Edits to a minibinder against a Trichinella EGF-like protein

An isoleucine on one of the target's strands stood out at this site, with side chains from two binder helices gathered around it. The target was an EGF-like domain-containing protein from Trichinella, possibly a single domain of it, and the binder was an 82-residue minibinder. All structures and binding effects described here were computed, not measured.

Target sequence: MEHNETCTKNGGTIIKTEAGYFCECDDSRHGILCEKNYTFCEDHPNICQNGGKCFNAGSSYICSCTSDFQGVNCTIRK

Starting binder sequence: SKSFRIVGFEILAGKASADEYAKALNKASESDLQRIISTAVELLEIATKKQREILLEGLGKYFEPRHPSIFENIVLKAKALN

Here is the predicted structure of the unmutated complex.
Amino acid sequence: MEHNETCTKNGGTIIKTEAGYFCECDDSRHGILCEKNYTFCEDHPNICQNGGKCFNAGSSYICSCTSDFQGVNCTIRK
Amino acid sequence: SKSFRIVGFEILAGKASADEYAKALNKASESDLQRIISTAVELLEIATKKQREILLEGLGKYFEPRHPSIFENIVLKAKALN
């Protein structure tokens, strides 16, 4: 099973379920075979404004905004 | 019990519900937050419109009482998808 070897080579763990085999990733990786290592937040350290916190997410990022701000980059005052 | 990542993929396979997803998420620790967010967006990027609705229902039950601003931005991200 080529996909299982790729999963474990990337540090993932193969899990069998009723829906099939899946690759469980650690925090630093994602993707179906844990093949992706996103660094968006590290490459754009100020993308979340006004004290917001950046989380790597899929092919992009998610900001966690403080209570006074909202919007994709925390730029909109509530 | 199954991890939130596995239950998420089972939703894409038509094998799990939003409540099962929320239950799996509720068992995760706060130290899993980065992984929860990463997995959530990854699943949304490959989900159909119907699967995306199921995912968002489960994510909302987890995130709204804990991290409402994260959920708002996850929803915005999902709306920007096809």

That isoleucine was the target's Ile62, approached by binder helices 3 and 5, while helix 1 lay over the target's Phe22. Each variant was made from the best design so far, called the baseline, and compared with it. Every edit refers to a binder residue.

The first variant, Ile37Thr with Ser69Leu, was predicted to bind less well than the baseline. On helix 3, Ile37 had rested against the target's Phe55 and Ile62, whereas the smaller, polar threonine reached only Ile62. On helix 5, leucine could not replace the hydrogen bond from Ser69 to the backbone of target Cys65. Either loss could have been responsible.

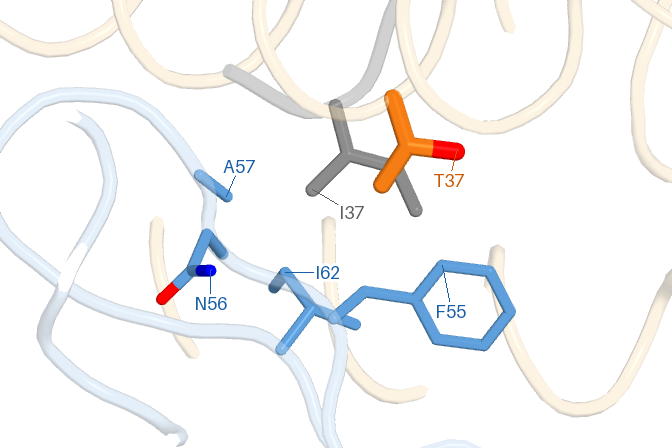
Ile37Thr near target Phe55 and Ile62, with the old side chain in gray, the new one in orange and target residues in blue. These views use one predicted model apiece and draw its polar contacts as dashes; some don't hold up in repeat predictions, and the text doesn't count them.

Gln34Glu with Arg35Gln, both on helix 3, probably made no real difference to predicted affinity. Glu34 stayed against target Phe55 but lost a hydrogen bond to the Asn56 backbone. Gln35 exchanged a salt bridge with target Asp27 for hydrogen bonds to the backbone of Asp26 and Arg29, which may have compensated. The baseline was unchanged.

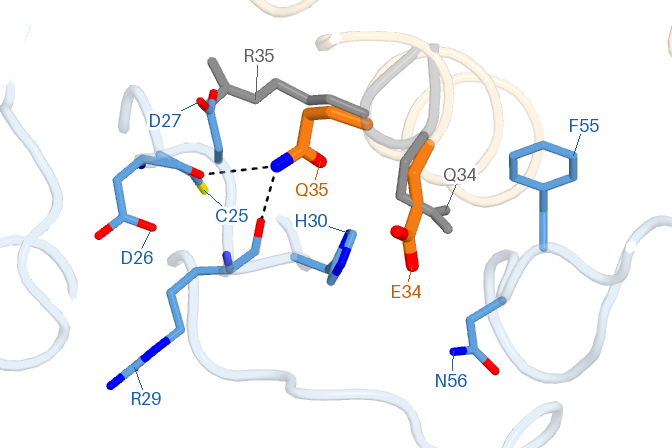
Arg35Gln and Gln34Glu beside target Asp26, Asp27, Arg29, Phe55 and Asn56.

Given Arg5Asp and Gln34Arg, the binder was expected to bind about as before. On helix 1, Asp5 gave up arginine's hydrogen bonds to the target backbone and touched Phe22, close to the like-charged Glu24. Arg34 kept its contact with target Phe55 but sat near the positive Lys53. New contacts from binder Phe9 to target Ala19 and Tyr21 perhaps offset these poor charge pairings. Neither edit was kept.

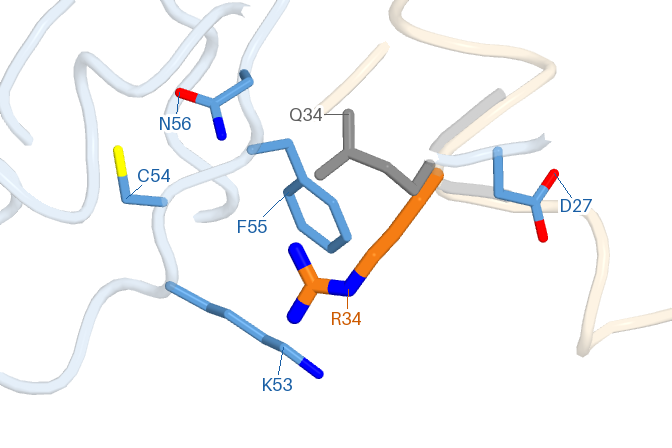
Gln34Arg with target Lys53, Phe55 and Asn56.

In the model, Glu45His with Leu76Val probably left recognition of the target intact. Glu45, on helix 3, had touched target Gly58 and hydrogen-bonded to the Ser59 backbone, while histidine found no lasting partner. Position 76, on helix 5, only grazed target Val72 with either side chain. The glutamate's contacts therefore seemed dispensable, and the baseline stood.

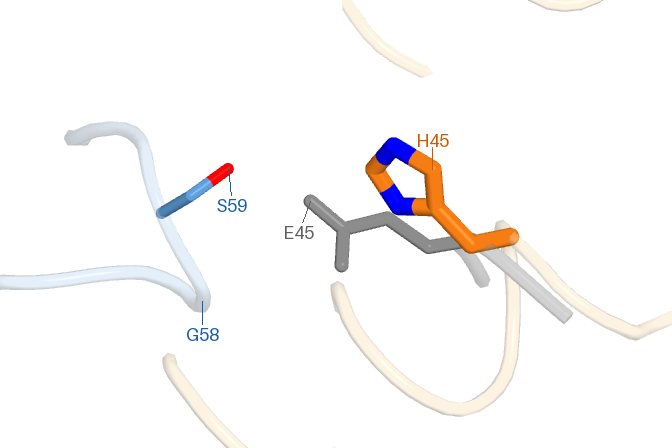
Glu45His next to target Gly58 and Ser59.

The variant carrying Ser3Ala and Leu76Met was indistinguishable from the baseline in computed binding. Alanine removed a hydrogen bond between the binder's opening loop and target Glu24, and the longer methionine settled against target Gly71 and Val72. The two changes may have cancelled, or both may have mattered little. Neither was carried forward.

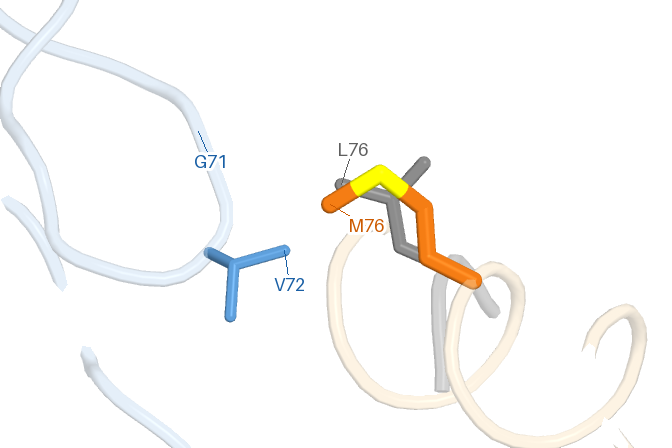
Leu76Met beside target Gly71 and Val72.

Arg35Glu with Ile70Leu probably cost some affinity, according to the prediction. Glu35 put a negative charge beside target Asp27, where arginine had formed a salt bridge. On helix 5, Leu70 kept the contact with target Ser64 and added Phe55, but binder Asn73 slipped off Ile62. Charge repulsion was a plausible cause, although the edits were not separated.

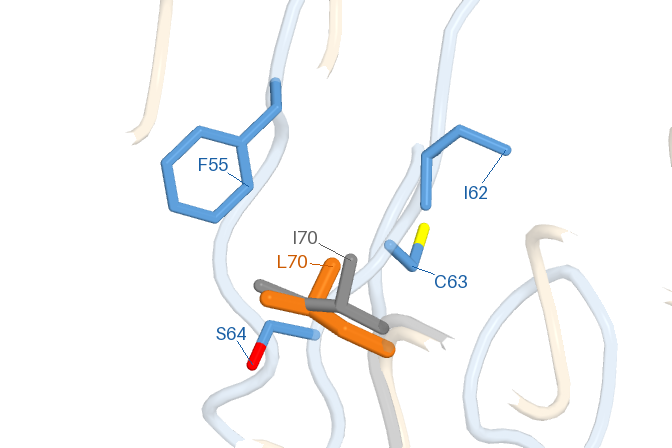
Ile70Leu among target Phe55, Ile62 and Ser64.

With Ile37Tyr and Val41Ile, the binder was expected to bind far worse. These helix 3 positions had covered the target's Ile62, with Ile37 also meeting Phe55 and Val41 meeting Ala57. The variant could not be placed reliably on the target, so its contacts were unknown. Enlarging both side chains may have overfilled a closely fitted hydrophobic patch.

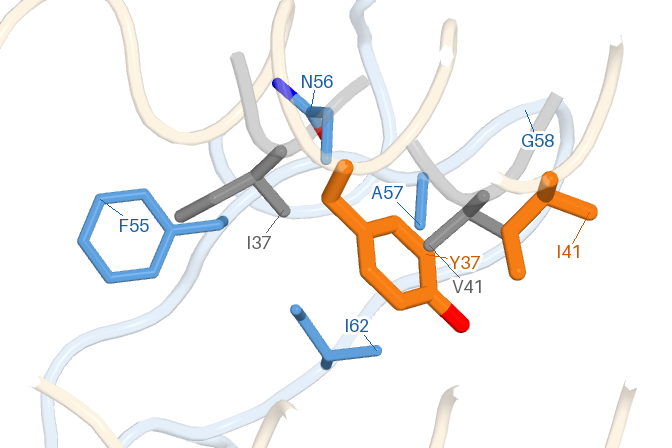
Ile37Tyr and Val41Ile with target Phe55, Ala57 and Ile62.

Ile6Glu with Arg35Lys appeared to preserve modelled recognition of the target. Ile6, on helix 1, had nestled among target Ile15, Thr17 and Phe22, whereas glutamate merely brushed Thr17. Lys35 retained the positive charge but lost the salt bridge to target Asp27. The contacts did not explain why these losses cost so little. The starting design remained the baseline.

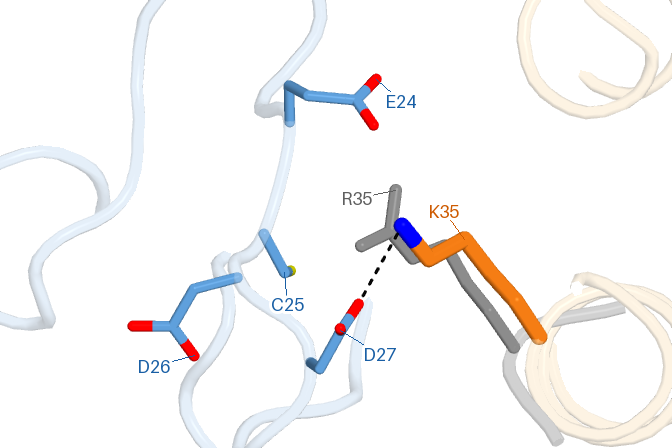
Arg35Lys near target Cys25 and Asp27.

Set against the baseline, Ser38Asn with Leu43Tyr on helix 3 gave superior predicted binding. Ser38 had hydrogen-bonded to the backbone of target Asn56. The longer asparagine, whose amide both donates and accepts hydrogen bonds, instead linked target His30 with the Gly58 backbone and lay against the target's Tyr38 and Ala57. Tyr43 only skimmed target Phe22, where leucine had no steady contact, and binder Arg5 gained a salt bridge to Glu24. The contacts pointed to Asn38, though it was not tested alone. Both edits entered the baseline.

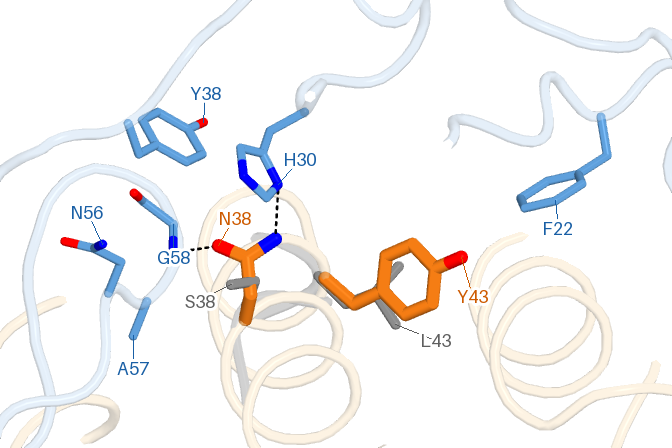
Ser38Asn and Leu43Tyr with target Phe22, His30, Tyr38, Ala57 and Gly58.

The prediction for Phe9Ile with Glu42Val was a probable loss of affinity. The Phe9 ring on helix 1 had spread across target Ala19, Gly20, Tyr21 and Phe22, of which isoleucine reached only Phe22. On helix 3, Val42 lost glutamate's hydrogen bond to the target's Gly31 backbone and its contact with Tyr38. Both replacements seemed too short for their sites, and they were dropped.

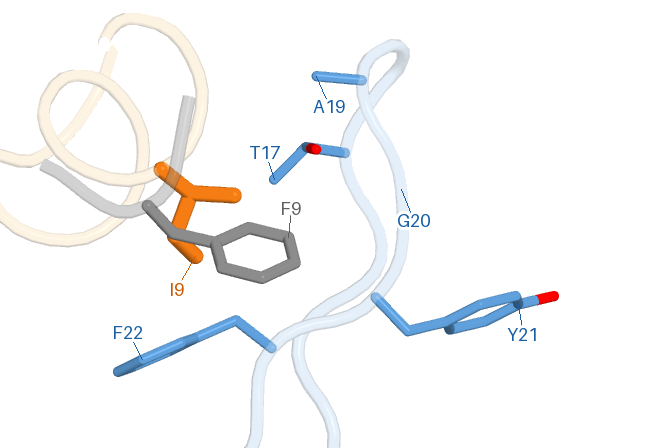
Phe9Ile over target Ala19, Gly20, Tyr21 and Phe22.

A binder given Glu42Lys and Ile46Met was expected to hold the target less tightly. Lys42 left target Gly31 and Tyr38 to hydrogen-bond with the Cys23 backbone. Further along helix 3, the flexible methionine hardly reached target Ile32, against which Ile46 had rested. This second setback involving Glu42 suggested that its carboxylate suited the site, though each had come with another edit.

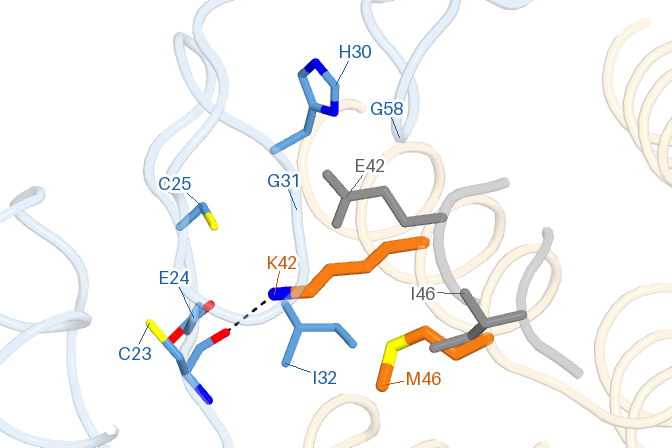
Glu42Lys and Ile46Met with target Cys23, Gly31 and Ile32.

Ile6Thr with Lys77Phe probably impaired recognition in the model. Thr6 touched target Thr17 in place of Ile15 and Phe22. On helix 5, Phe77 still met target Ser60 but lost lysine's hydrogen bond to it and its contact with Ile62, from which binder Asn73 also withdrew. Since glutamate had been tolerated at position 6, the loss of Lys77 was the likelier cause.

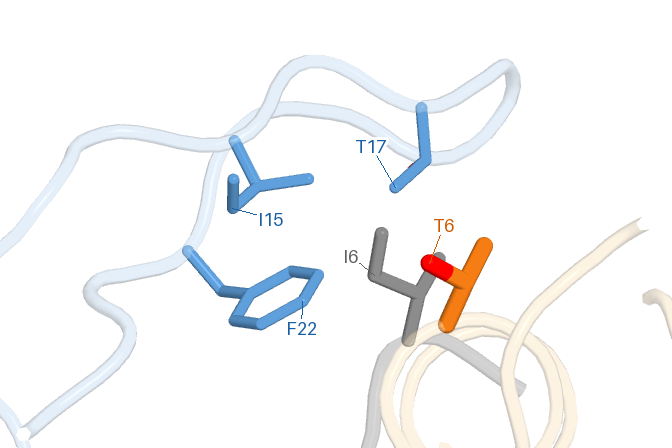
Ile6Thr beside target Ile15, Thr17 and Phe22.

The Arg5Glu and Ile6Phe variant fell below the baseline in computed binding. Glu5 stayed against target Phe22, but a salt bridge with Glu24 became a like-charge pairing and a hydrogen bond to the Cys25 backbone disappeared. The bulkier Phe6 left target Ile15 and Phe22 for Thr17. Aspartate at position 5 had been tolerated in an earlier variant, so repulsion alone was an incomplete explanation.

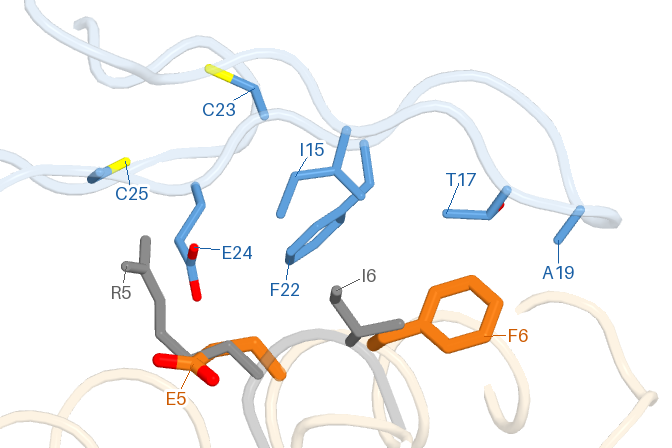
Arg5Glu and Ile6Phe with target Ile15, Thr17, Phe22 and Glu24.

Arg5Met with Glu45Gln probably brought a gain in predicted affinity. Met5 lay against target Phe22 and Glu24, without arginine's salt bridge or backbone hydrogen bond, and Gln45 lost glutamate's contacts with target Gly58 and Ser59. Elsewhere, binder Arg35 traded its salt bridge for hydrogen bonds to the backbone of target Asp26 and Asp27. An uncharged side chain may have been easier to bury beside Phe22, but the contacts did not clearly account for the gain. Both edits joined the baseline.

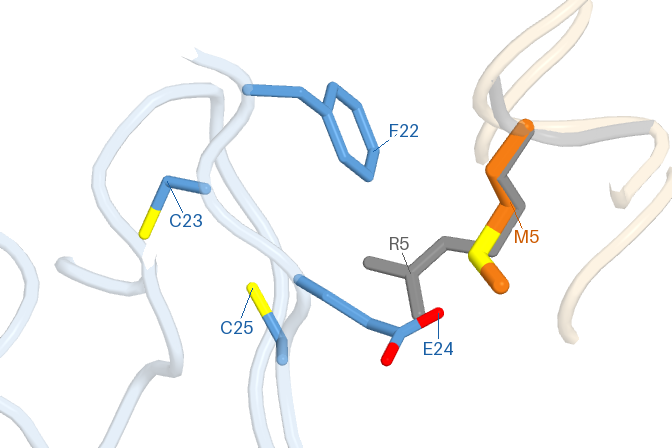
Arg5Met against target Phe22 and Glu24.

With Phe9Tyr and Glu72Asp, the binder was predicted to bind worse. Tyr9 gained a hydrogen bond to the target's Tyr21 backbone but lost contact with Gly20. On helix 5, the shorter Asp72 gave up only a faint touch on target Gln70. Binder Arg35 also regained its salt bridge while losing hydrogen bonds to target Asp27, Arg29 and His30. That rearrangement or the added hydroxyl may have been costly, and the baseline stood.

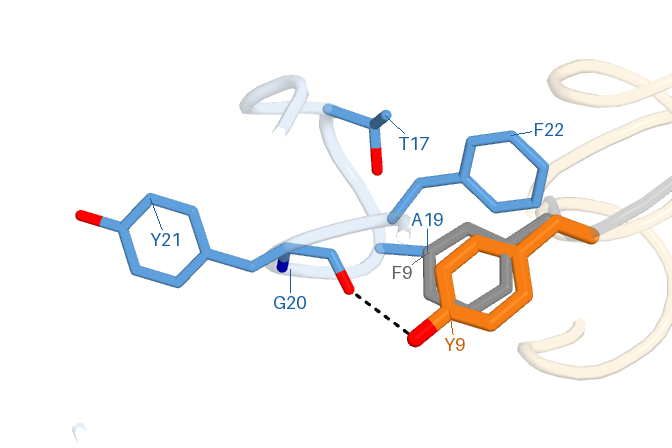
Phe9Tyr over target Ala19, Gly20, Tyr21 and Phe22.

Arg35His with Asn38Gln probably weakened modelled recognition. Arg35 had hydrogen-bonded to target His30 and the backbone of Asp26, Asp27 and Arg29, while the shorter histidine bonded only to Asp27. Gln38 still reached the target's Gly58 backbone and added Ala57, but lost the hydrogen bond to His30. Binder Glu42 also lost its bond to target Tyr38. The thinner polar network plausibly explained the decline.

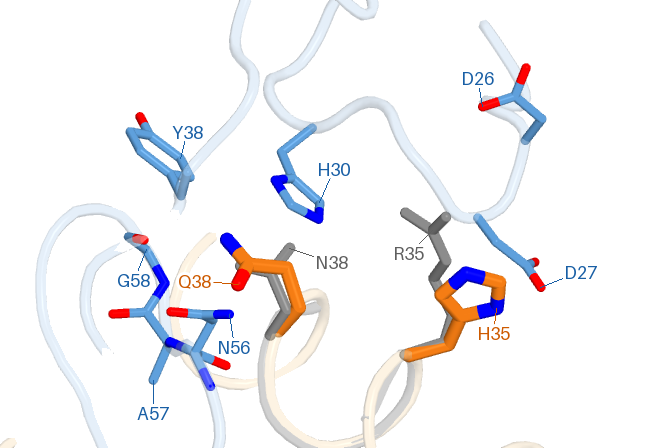
Asn38Gln and Arg35His with target Asp26, Asp27, His30, Tyr38 and Gly58.

The best design overall carried Arg5Met, Ser38Asn, Leu43Tyr and Glu45Gln. It was predicted to bind far better than the starting design, with a confidently modelled interface.

Final binder sequence: SKSFMIVGFEILAGKASADEYAKALNKASESDLQRIINTAVEYLQIATKKQREILLEGLGKYFEPRHPSIFENIVLKAKALN

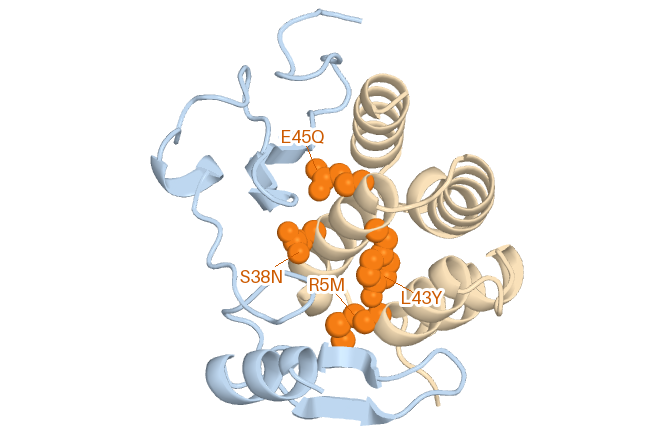
The final complex, with the target in pale blue, the binder in pale orange and side chains that differ from the start as orange spheres.

Because edits came in pairs, the preferences at single positions remained inferences. The predictions favored compact hydrophobic side chains, Ile37 and Val41, over the target's Phe55, Ala57 and Ile62, with binder Ser69, Asn73 and Lys77 hydrogen-bonding along the adjoining stretch. Around the target's Phe22, they favored the plain aromatic ring of Phe9 and an uncharged Met5. For the polar region spanning target Asp26 to Gly31, together with its Tyr38, they favored hydrogen-bonding side chains of suitable reach: binder Arg35, Asn38 and Glu42. Binder positions 3, 34, 45 and 76 appeared more permissive.

The changes to avoid, on these predictions, were shrinking or replacing the Phe9 ring, removing Glu42 or Lys77, placing a negative charge beside the target's Asp27 and, above all, adding bulk at positions 37 and 41 together.